Nanobody mutants against a KTSC domain-containing protein

The target is a KTSC domain-containing protein from Sphingobacterium, or possibly one domain of it. The site spans strands, a helical face and loops, with hydrophobic patches bordered by acidic side chains.

Target sequence: MKTLTFYDIAYEVDERYNDYAVFKLPSSNVDFCGHLPDEDKDTQNFFVQFKNGGTYLYRDIPNETVIEASKAESIGKFIRAEISGKYPSVKLEHKILTEVSVQNGN

Starting nanobody: EVQLVESGGGLVQPGGSLTLSCAASGFTFSSYPMAWYRQAPGKKRELVAYISAGGFPKYMKSVKGRFTISRDNAKNSVYLQMNSLRAEDTAVYYCAASNANRPGWYWGQGTLVTVSS

The predicted pose of the binder on its target:
Amino acid sequence: MKTLTFYDIAYEVDERYNDYAVFKLPSSNVDFCGHLPDEDKDTQNFFVQFKNGGTYLYRDIPNETVIEASKAESIGKFIRAEISGKYPSVKLEHKILTEVSVQNGN
Amino acid sequence: EVQLVESGGGLVQPGGSLTLSCAASGFTFSSYPMAWYRQAPGKKRELVAYISAGGFPKYMKSVKGRFTISRDNAKNSVYLQMNSLRAEDTAVYYCAASNANRPGWYWGQGTLVTVSS
């Protein structure tokens, strides 16, 4: 089991995604992004976990696009302009990161 | 404060070897993937090698078999062993980390590798 901490909150990572580099940028719509190189294509797999809209896994993302995403002023706008609709994707049936419960009261 | 300090760059003949090191601080090193990127003059910065928190490496095609990324969690360090160097490997090499306590990727200042006769 892998746990990551963002802004002092602990999250469990789905074991299938343990090797991903995960980042969190301030956003009203996006919870997490993550990426993992695909050696066979010199590209990256890239996921987006939305706060209220599901989790998506994209393939064939150029390495430079991942660098730009990690520095975006608005990660939500960046995904819509540069990623959504441009690369193969699948909507996952699960969240990749889940907050570790600390007694329902937070 | 996240800090990444690269070292080990220099001038080397084609076919030669170099080892790059990156010392990391300011975050829980063992929990996060590390990477080496490079940027040649007039080119965009590109991924060279990636190593997961668990130690599983990945490489761009042009360096696979020649370069080895490794990490030492006790020393908070990541390494890039570069063998069979070619002129096309000439670049500034950057250590990179994604840090959970502050958003975004963090970069070192880079170390220059020059492969020339």

The structures here are computed rather than measured, so every effect on binding is a prediction. Each mutant is made from and compared with the template, the best nanobody so far.

Is Pro33→Arg a favourable change for binding the target? No, it is predicted to be strongly unfavourable. Pro33 in CDR1 rests against target Ala21, and with arginine no reliable binding arrangement emerges. A long, charged side chain probably fits poorly there.

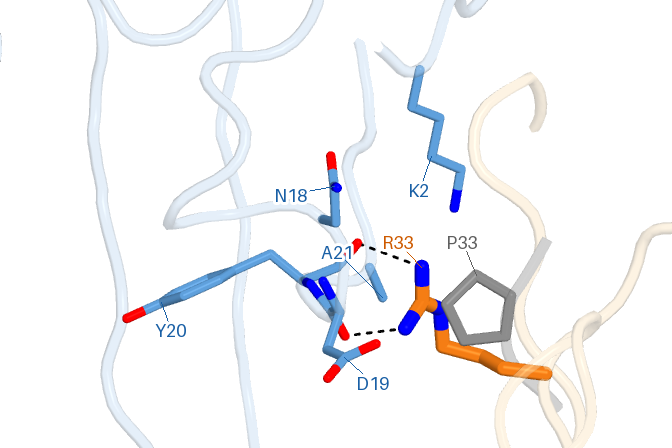
Pro33→Arg near target Asp19, Tyr20 and Ala21, with the old side chain gray, the new one orange and target residues blue. These views use one predicted model apiece and draw its polar contacts as dashes; the discussion ignores those that don't recur across predictions.

Is Lys58→Leu/Ser98→His/Arg102→Gln predicted to improve on the template? No, it is a step backward. Leu58 in CDR2 keeps lysine's contacts. In CDR3, position 102 makes no lasting contact either way, while His98 trades a hydrogen bond to the target's Val22 backbone for one to target His35, plus nearby packing. Binder Trp105 switches its hydrogen bond from target His35 to Ser70, and binder Lys61 loses target Asp42. No single mutation can be blamed.

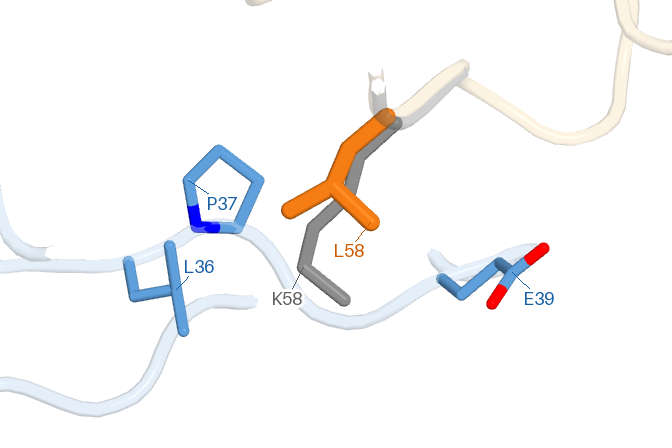
Lys58→Leu beside target Leu36, Pro37 and Glu39.

Does Ala100→Gln favour binding or disfavour it? It favours predicted binding, and this mutant becomes the template. The CDR3 residue still lies against target Phe6 and now hydrogen-bonds to the target's Thr5 backbone. Glutamine's longer, polar reach may explain the gain, along with added packing elsewhere, although binder Trp105 loses its bond to target His35.

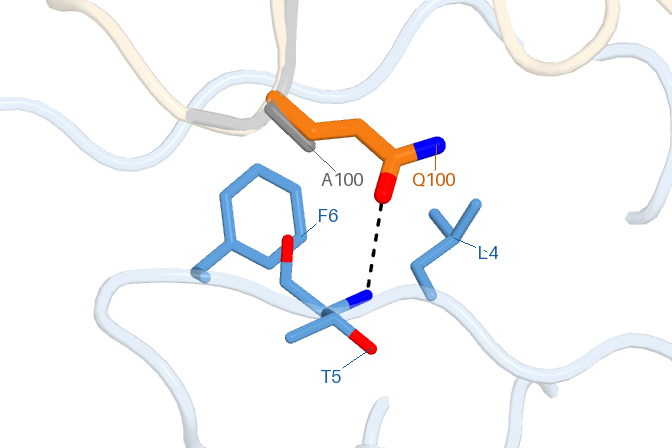
Ala100→Gln beside target Leu4, Thr5 and Phe6.

Could you say whether Tyr50→Phe/Phe56→Tyr/Ser98→Asp is a favourable change? No, it is modelled as highly unfavourable. In CDR2, Phe50 keeps its packing but lacks the hydroxyl that bonds to the target backbone at Asp19 and Ala21, while Tyr56 still touches target Asp19. Asp98 bonds to the target's Val22 backbone but puts a charge against nonpolar target Ala21. Both the missing hydroxyl and the new charge are plausible costs.

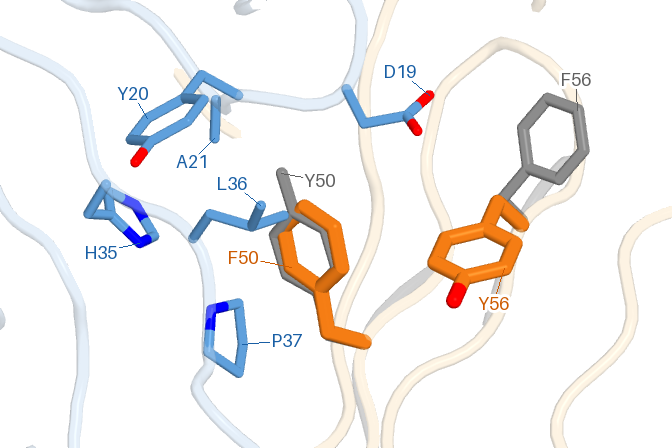
Tyr50→Phe/Phe56→Tyr near target Asp19, Ala21, Leu36 and Pro37.

Is Pro33→Leu expected to be an improvement on the template? No, it is a large step backward. Proline's fit against target Ala21 gives way to a complex that cannot be modelled with confidence. Leucine is uncharged, so bulk or the loss of proline's rigid backbone seems a better explanation at this position than charge.

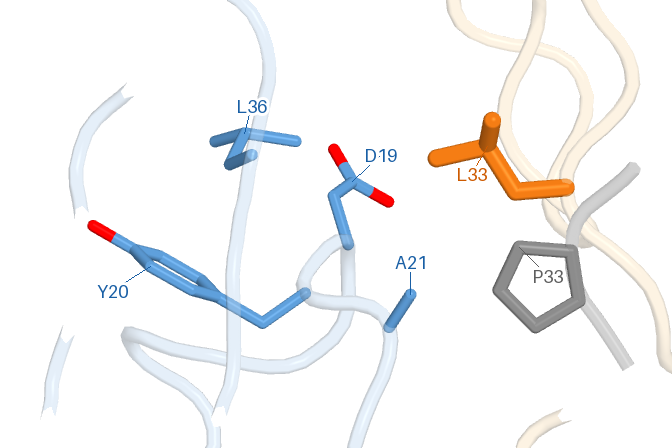
Pro33→Leu near target Asp19, Tyr20, Ala21 and Leu36.

Does Tyr59→Lys help binding or hinder it? It hinders it, by prediction. Tyr59 in CDR2 only grazes target Glu39 and Asp42. Lys59 makes a backbone hydrogen bond with target Asp40, which also gains a salt bridge from binder Lys64. However, binder Lys61 loses its hydrogen bonds to target Asp40 and Asp42, apparently a poor exchange.

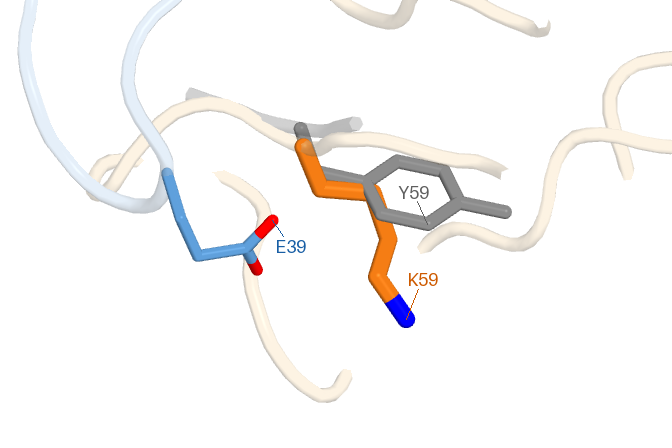
Tyr59→Lys beside target Glu39.

Is Lys58→Tyr a favourable change for binding? Yes, it is predicted to be favourable, and it joins the template. Tyrosine retains lysine's contacts with target Leu36, Pro37 and Glu39, and adds packing and a hydrogen bond with target Asp19. Its hydroxyl-tipped ring appears to bridge two parts of the site, outweighing the loss of binder Gln100's bond to target Thr5.

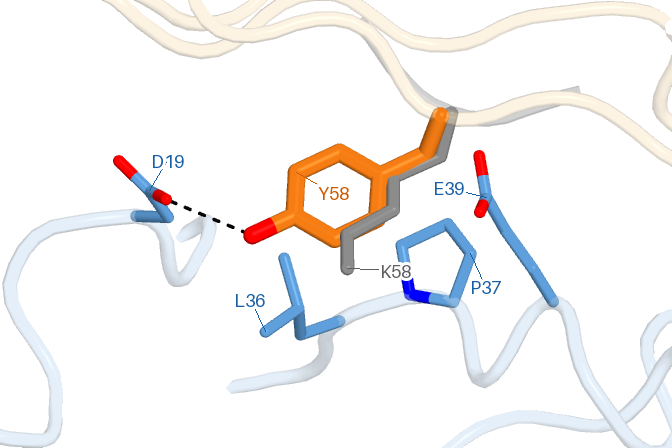
Lys58→Tyr among target Asp19, Leu36, Pro37 and Glu39.

Would Tyr58→His be predicted to improve on the template? No, it falls far behind. Histidine still meets target Leu36, Pro37 and Glu39 but no longer engages Asp19, probably because it is too short. Binder Met60 also loses contact with target Asp42.

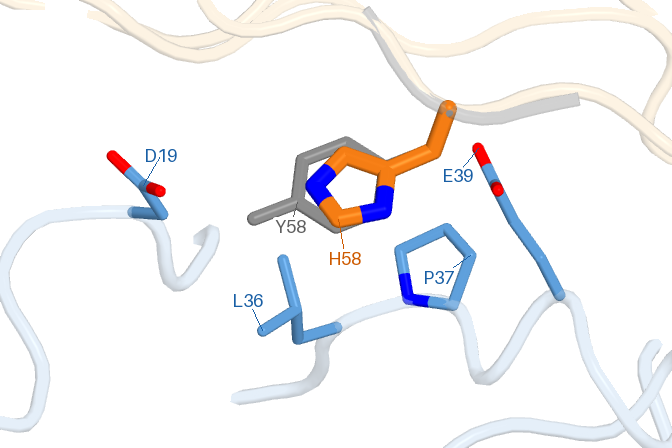
Tyr58→His among target Asp19, Leu36, Pro37 and Glu39.

Does Ser52→Arg/Arg102→Pro/Pro103→Tyr favour binding or disfavour it? It sharply disfavours modelled binding. In the template, CDR2's Ser52 hydrogen-bonds to target Asp19, CDR3's Pro103 leans on target Leu25, and Arg102 has no steady partner. The mutant has no convincing placement. Crowding or a reshaped CDR3 could be responsible.

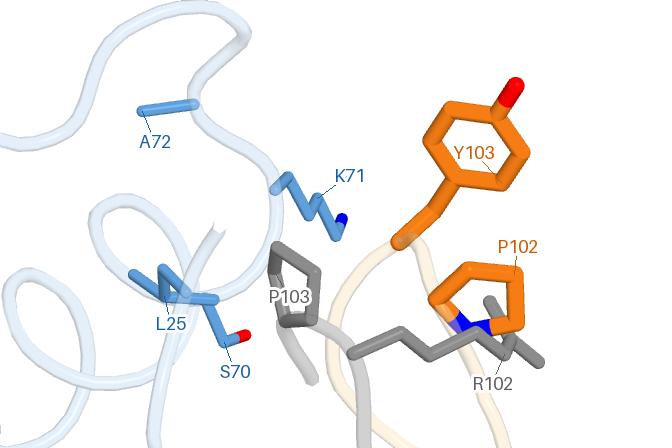
Arg102→Pro/Pro103→Tyr, overlaid on the template's pose, near target Leu25, Ser70 and Lys71.

Is Pro103→Arg a favourable change for binding the target? No, the prediction is strongly unfavourable. With arginine replacing the proline that touches target Leu25, the bound arrangement becomes uncertain. Both mutants altering this position fare badly, suggesting that a compact, rigid residue suits it.

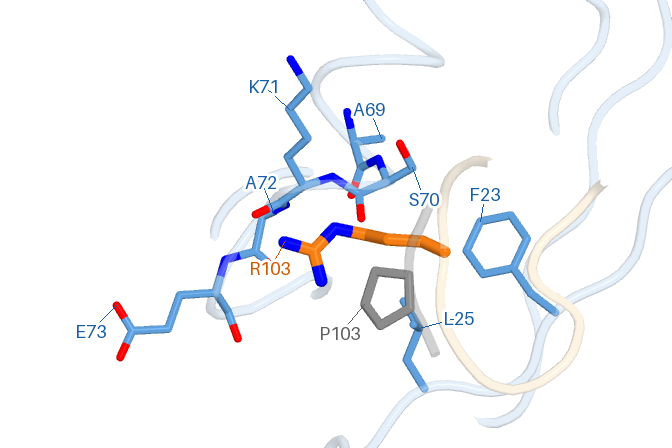
Pro103→Arg, overlaid on the template's pose, near target Phe23, Leu25 and Lys71.

Is Tyr50→Phe/Ser98→Asp/Asn99→Pro predicted to be an improvement? No, it is a major setback, with no dependable model of the complex. In the template, Ser98 just brushes target Ala21, and Asn99 target Val22 and Phe23. The mutant again removes Tyr50's bonding hydroxyl and adds an acid, while proline may distort CDR3. These effects cannot be separated.

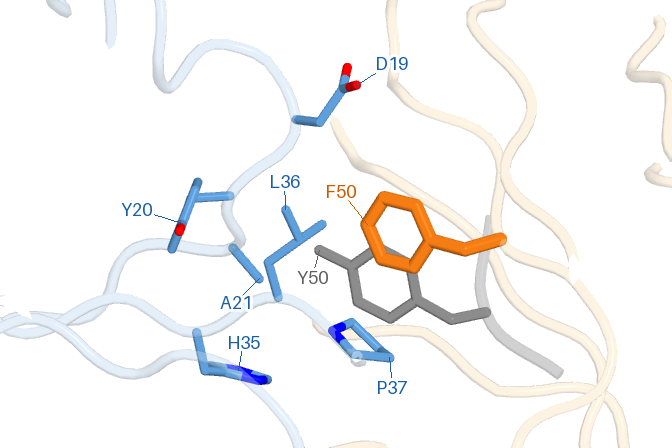
Tyr50→Phe near target Asp19, Ala21, Leu36 and Pro37.

Does Ala53→Thr/Phe56→Thr/Ser98→Gln work for binding or against it? It works for it in the prediction, and all three mutations enter the template. In CDR2, Thr53 gains a faint contact with target Lys2, and Thr56 meets target Asp19 more fully than phenylalanine does. Gln98 reaches beyond serine to lie against target Phe23 and Ser70 and hydrogen-bond to target His35. Other CDR3 residues gain contacts too, but the credit belongs to the set.

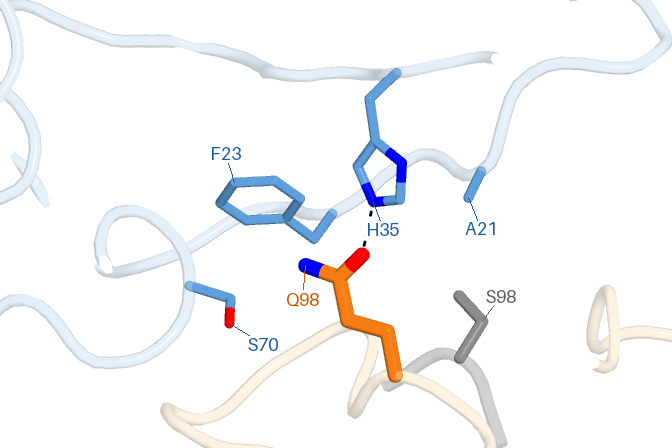
Ser98→Gln among target Ala21, Phe23, His35 and Ser70.

Could Pro33→Gln be a favourable change? No, it is computed to be very unfavourable. Glutamine gives up target Ala21 without finding a stable partner. The nanobody shifts, separating its Thr56 from target Asp19 and costing its Lys61 the packing against target Asp40 and Asp42. This again suggests a need for proline's shape.

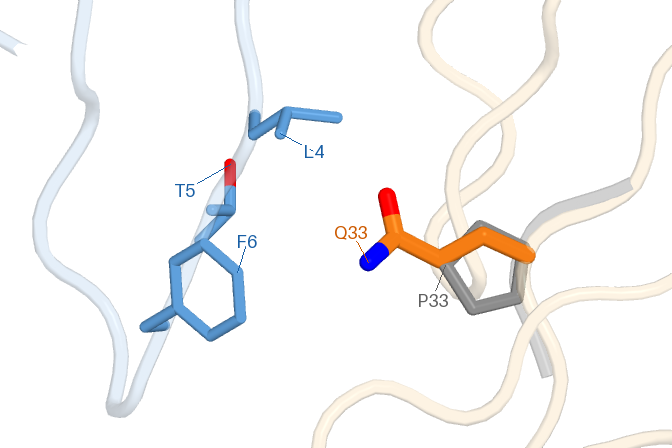
Pro33→Gln near target Leu4, Thr5 and Phe6, with the template overlaid on the mutant's pose.

Is Tyr50→Asp/Tyr59→Asn/Trp105→Tyr expected to improve on the template? No, it is far worse, and no trustworthy pose emerges. In the template, Tyr50 covers target Ala21, Leu36 and Pro37, Tyr59's backbone bonds to target Glu39, and CDR3's Trp105 contacts target His35, Ile67 and Ser70. Lost aromatic surface and an acid near target Asp19 may both contribute.

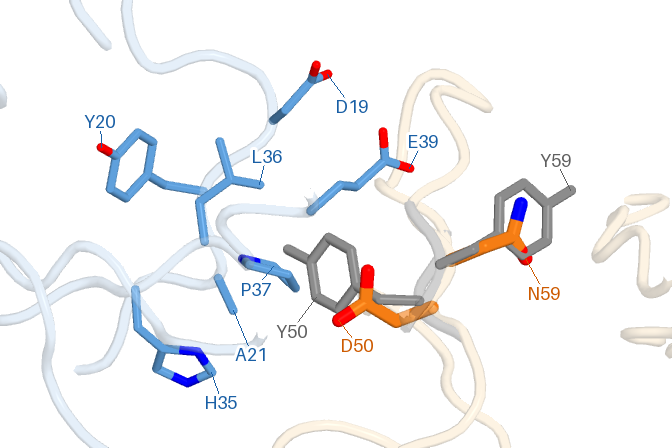
Tyr50→Asp/Tyr59→Asn, overlaid on the template's pose, near target Asp19, Ala21, Pro37 and Glu39.

Does Asn101→Val favour binding or disfavour it? Neither, it seems from the prediction, so the template keeps asparagine. Valine preserves this CDR3 position's backbone hydrogen bond to target Tyr7 and adds packing against target Phe6 and Tyr7. The contacts do not explain why no gain follows.

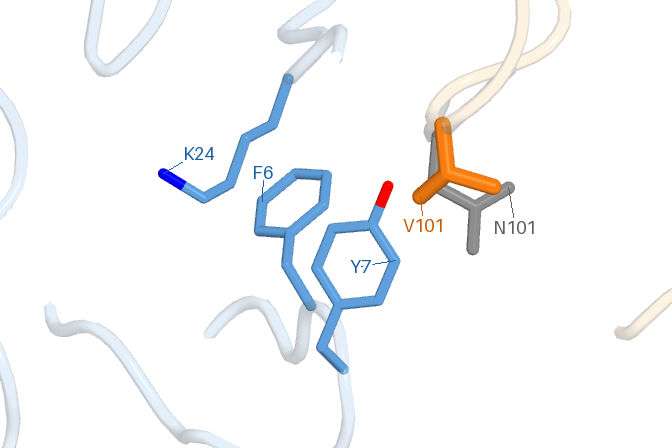
Asn101→Val beside target Phe6, Tyr7 and Lys24.

Is Pro57→Thr/Asn99→Arg/Gln100→Leu a favourable change for binding? No, it is predicted to be markedly unfavourable, leaving the nanobody's placement unresolved. In the template, CDR2's Pro57 skims target Glu39, Asn99 skims target Phe23, and Gln100 pairs backbone to backbone with target Lys24. Such light side-chain contacts hardly explain the drop, though altered loop shape might.

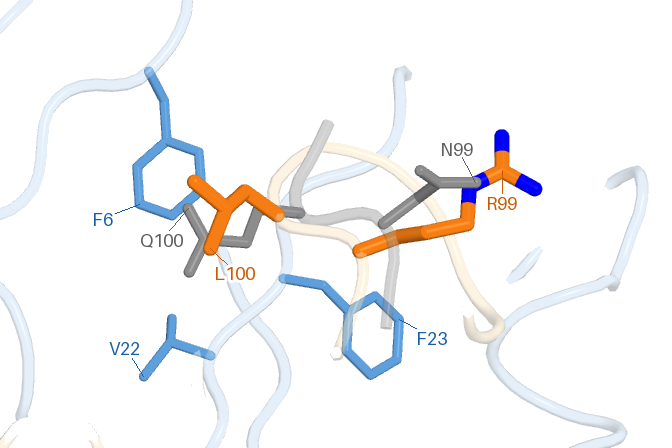
Asn99→Arg/Gln100→Leu, overlaid on the template's pose, near target Phe6, Val22 and Phe23.

The best design overall carries Ala53→Thr/Phe56→Thr/Lys58→Tyr/Ser98→Gln/Ala100→Gln and is predicted to bind far better than the starting nanobody.

Its sequence: EVQLVESGGGLVQPGGSLTLSCAASGFTFSSYPMAWYRQAPGKKRELVAYISTGGTPYYMKSVKGRFTISRDNAKNSVYLQMNSLRAEDTAVYYCAAQNQNRPGWYWGQGTLVTVSS

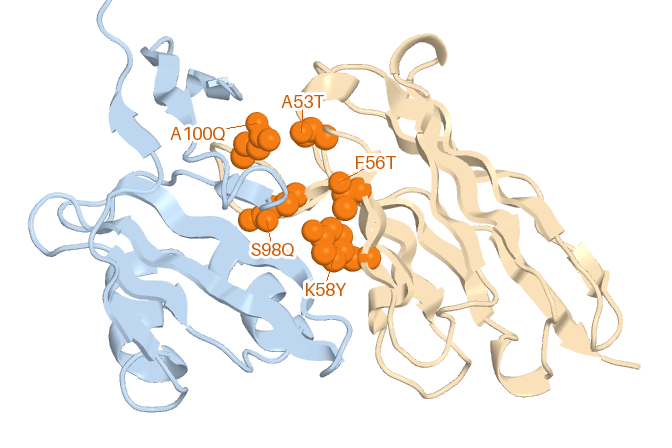
The final complex, with the target pale blue, the binder pale orange and side chains that differ from the start as orange spheres.

What does this target want from a binder? The predictions favour tyrosines at binder positions 50 and 58, whose rings cover target Leu36 and Pro37 while their hydroxyls bond in and around target Asp19. They favour compact prolines at 33 and 103, against target Ala21 and Leu25 respectively. Neutral, polar glutamine suits position 100, and also 98 when accompanied by threonines at 53 and 56.

Around this core, the best model places binder Ser52 on target Asp19, binder Tyr37 and Trp105 on target Ile67, and binder Lys44, Lys61 and Lys64 against the acidic rim. The predictions argue against replacing those prolines with larger residues, shortening Tyr58 to histidine, putting lysine at 59, or using combinations that remove Tyr50's hydroxyl.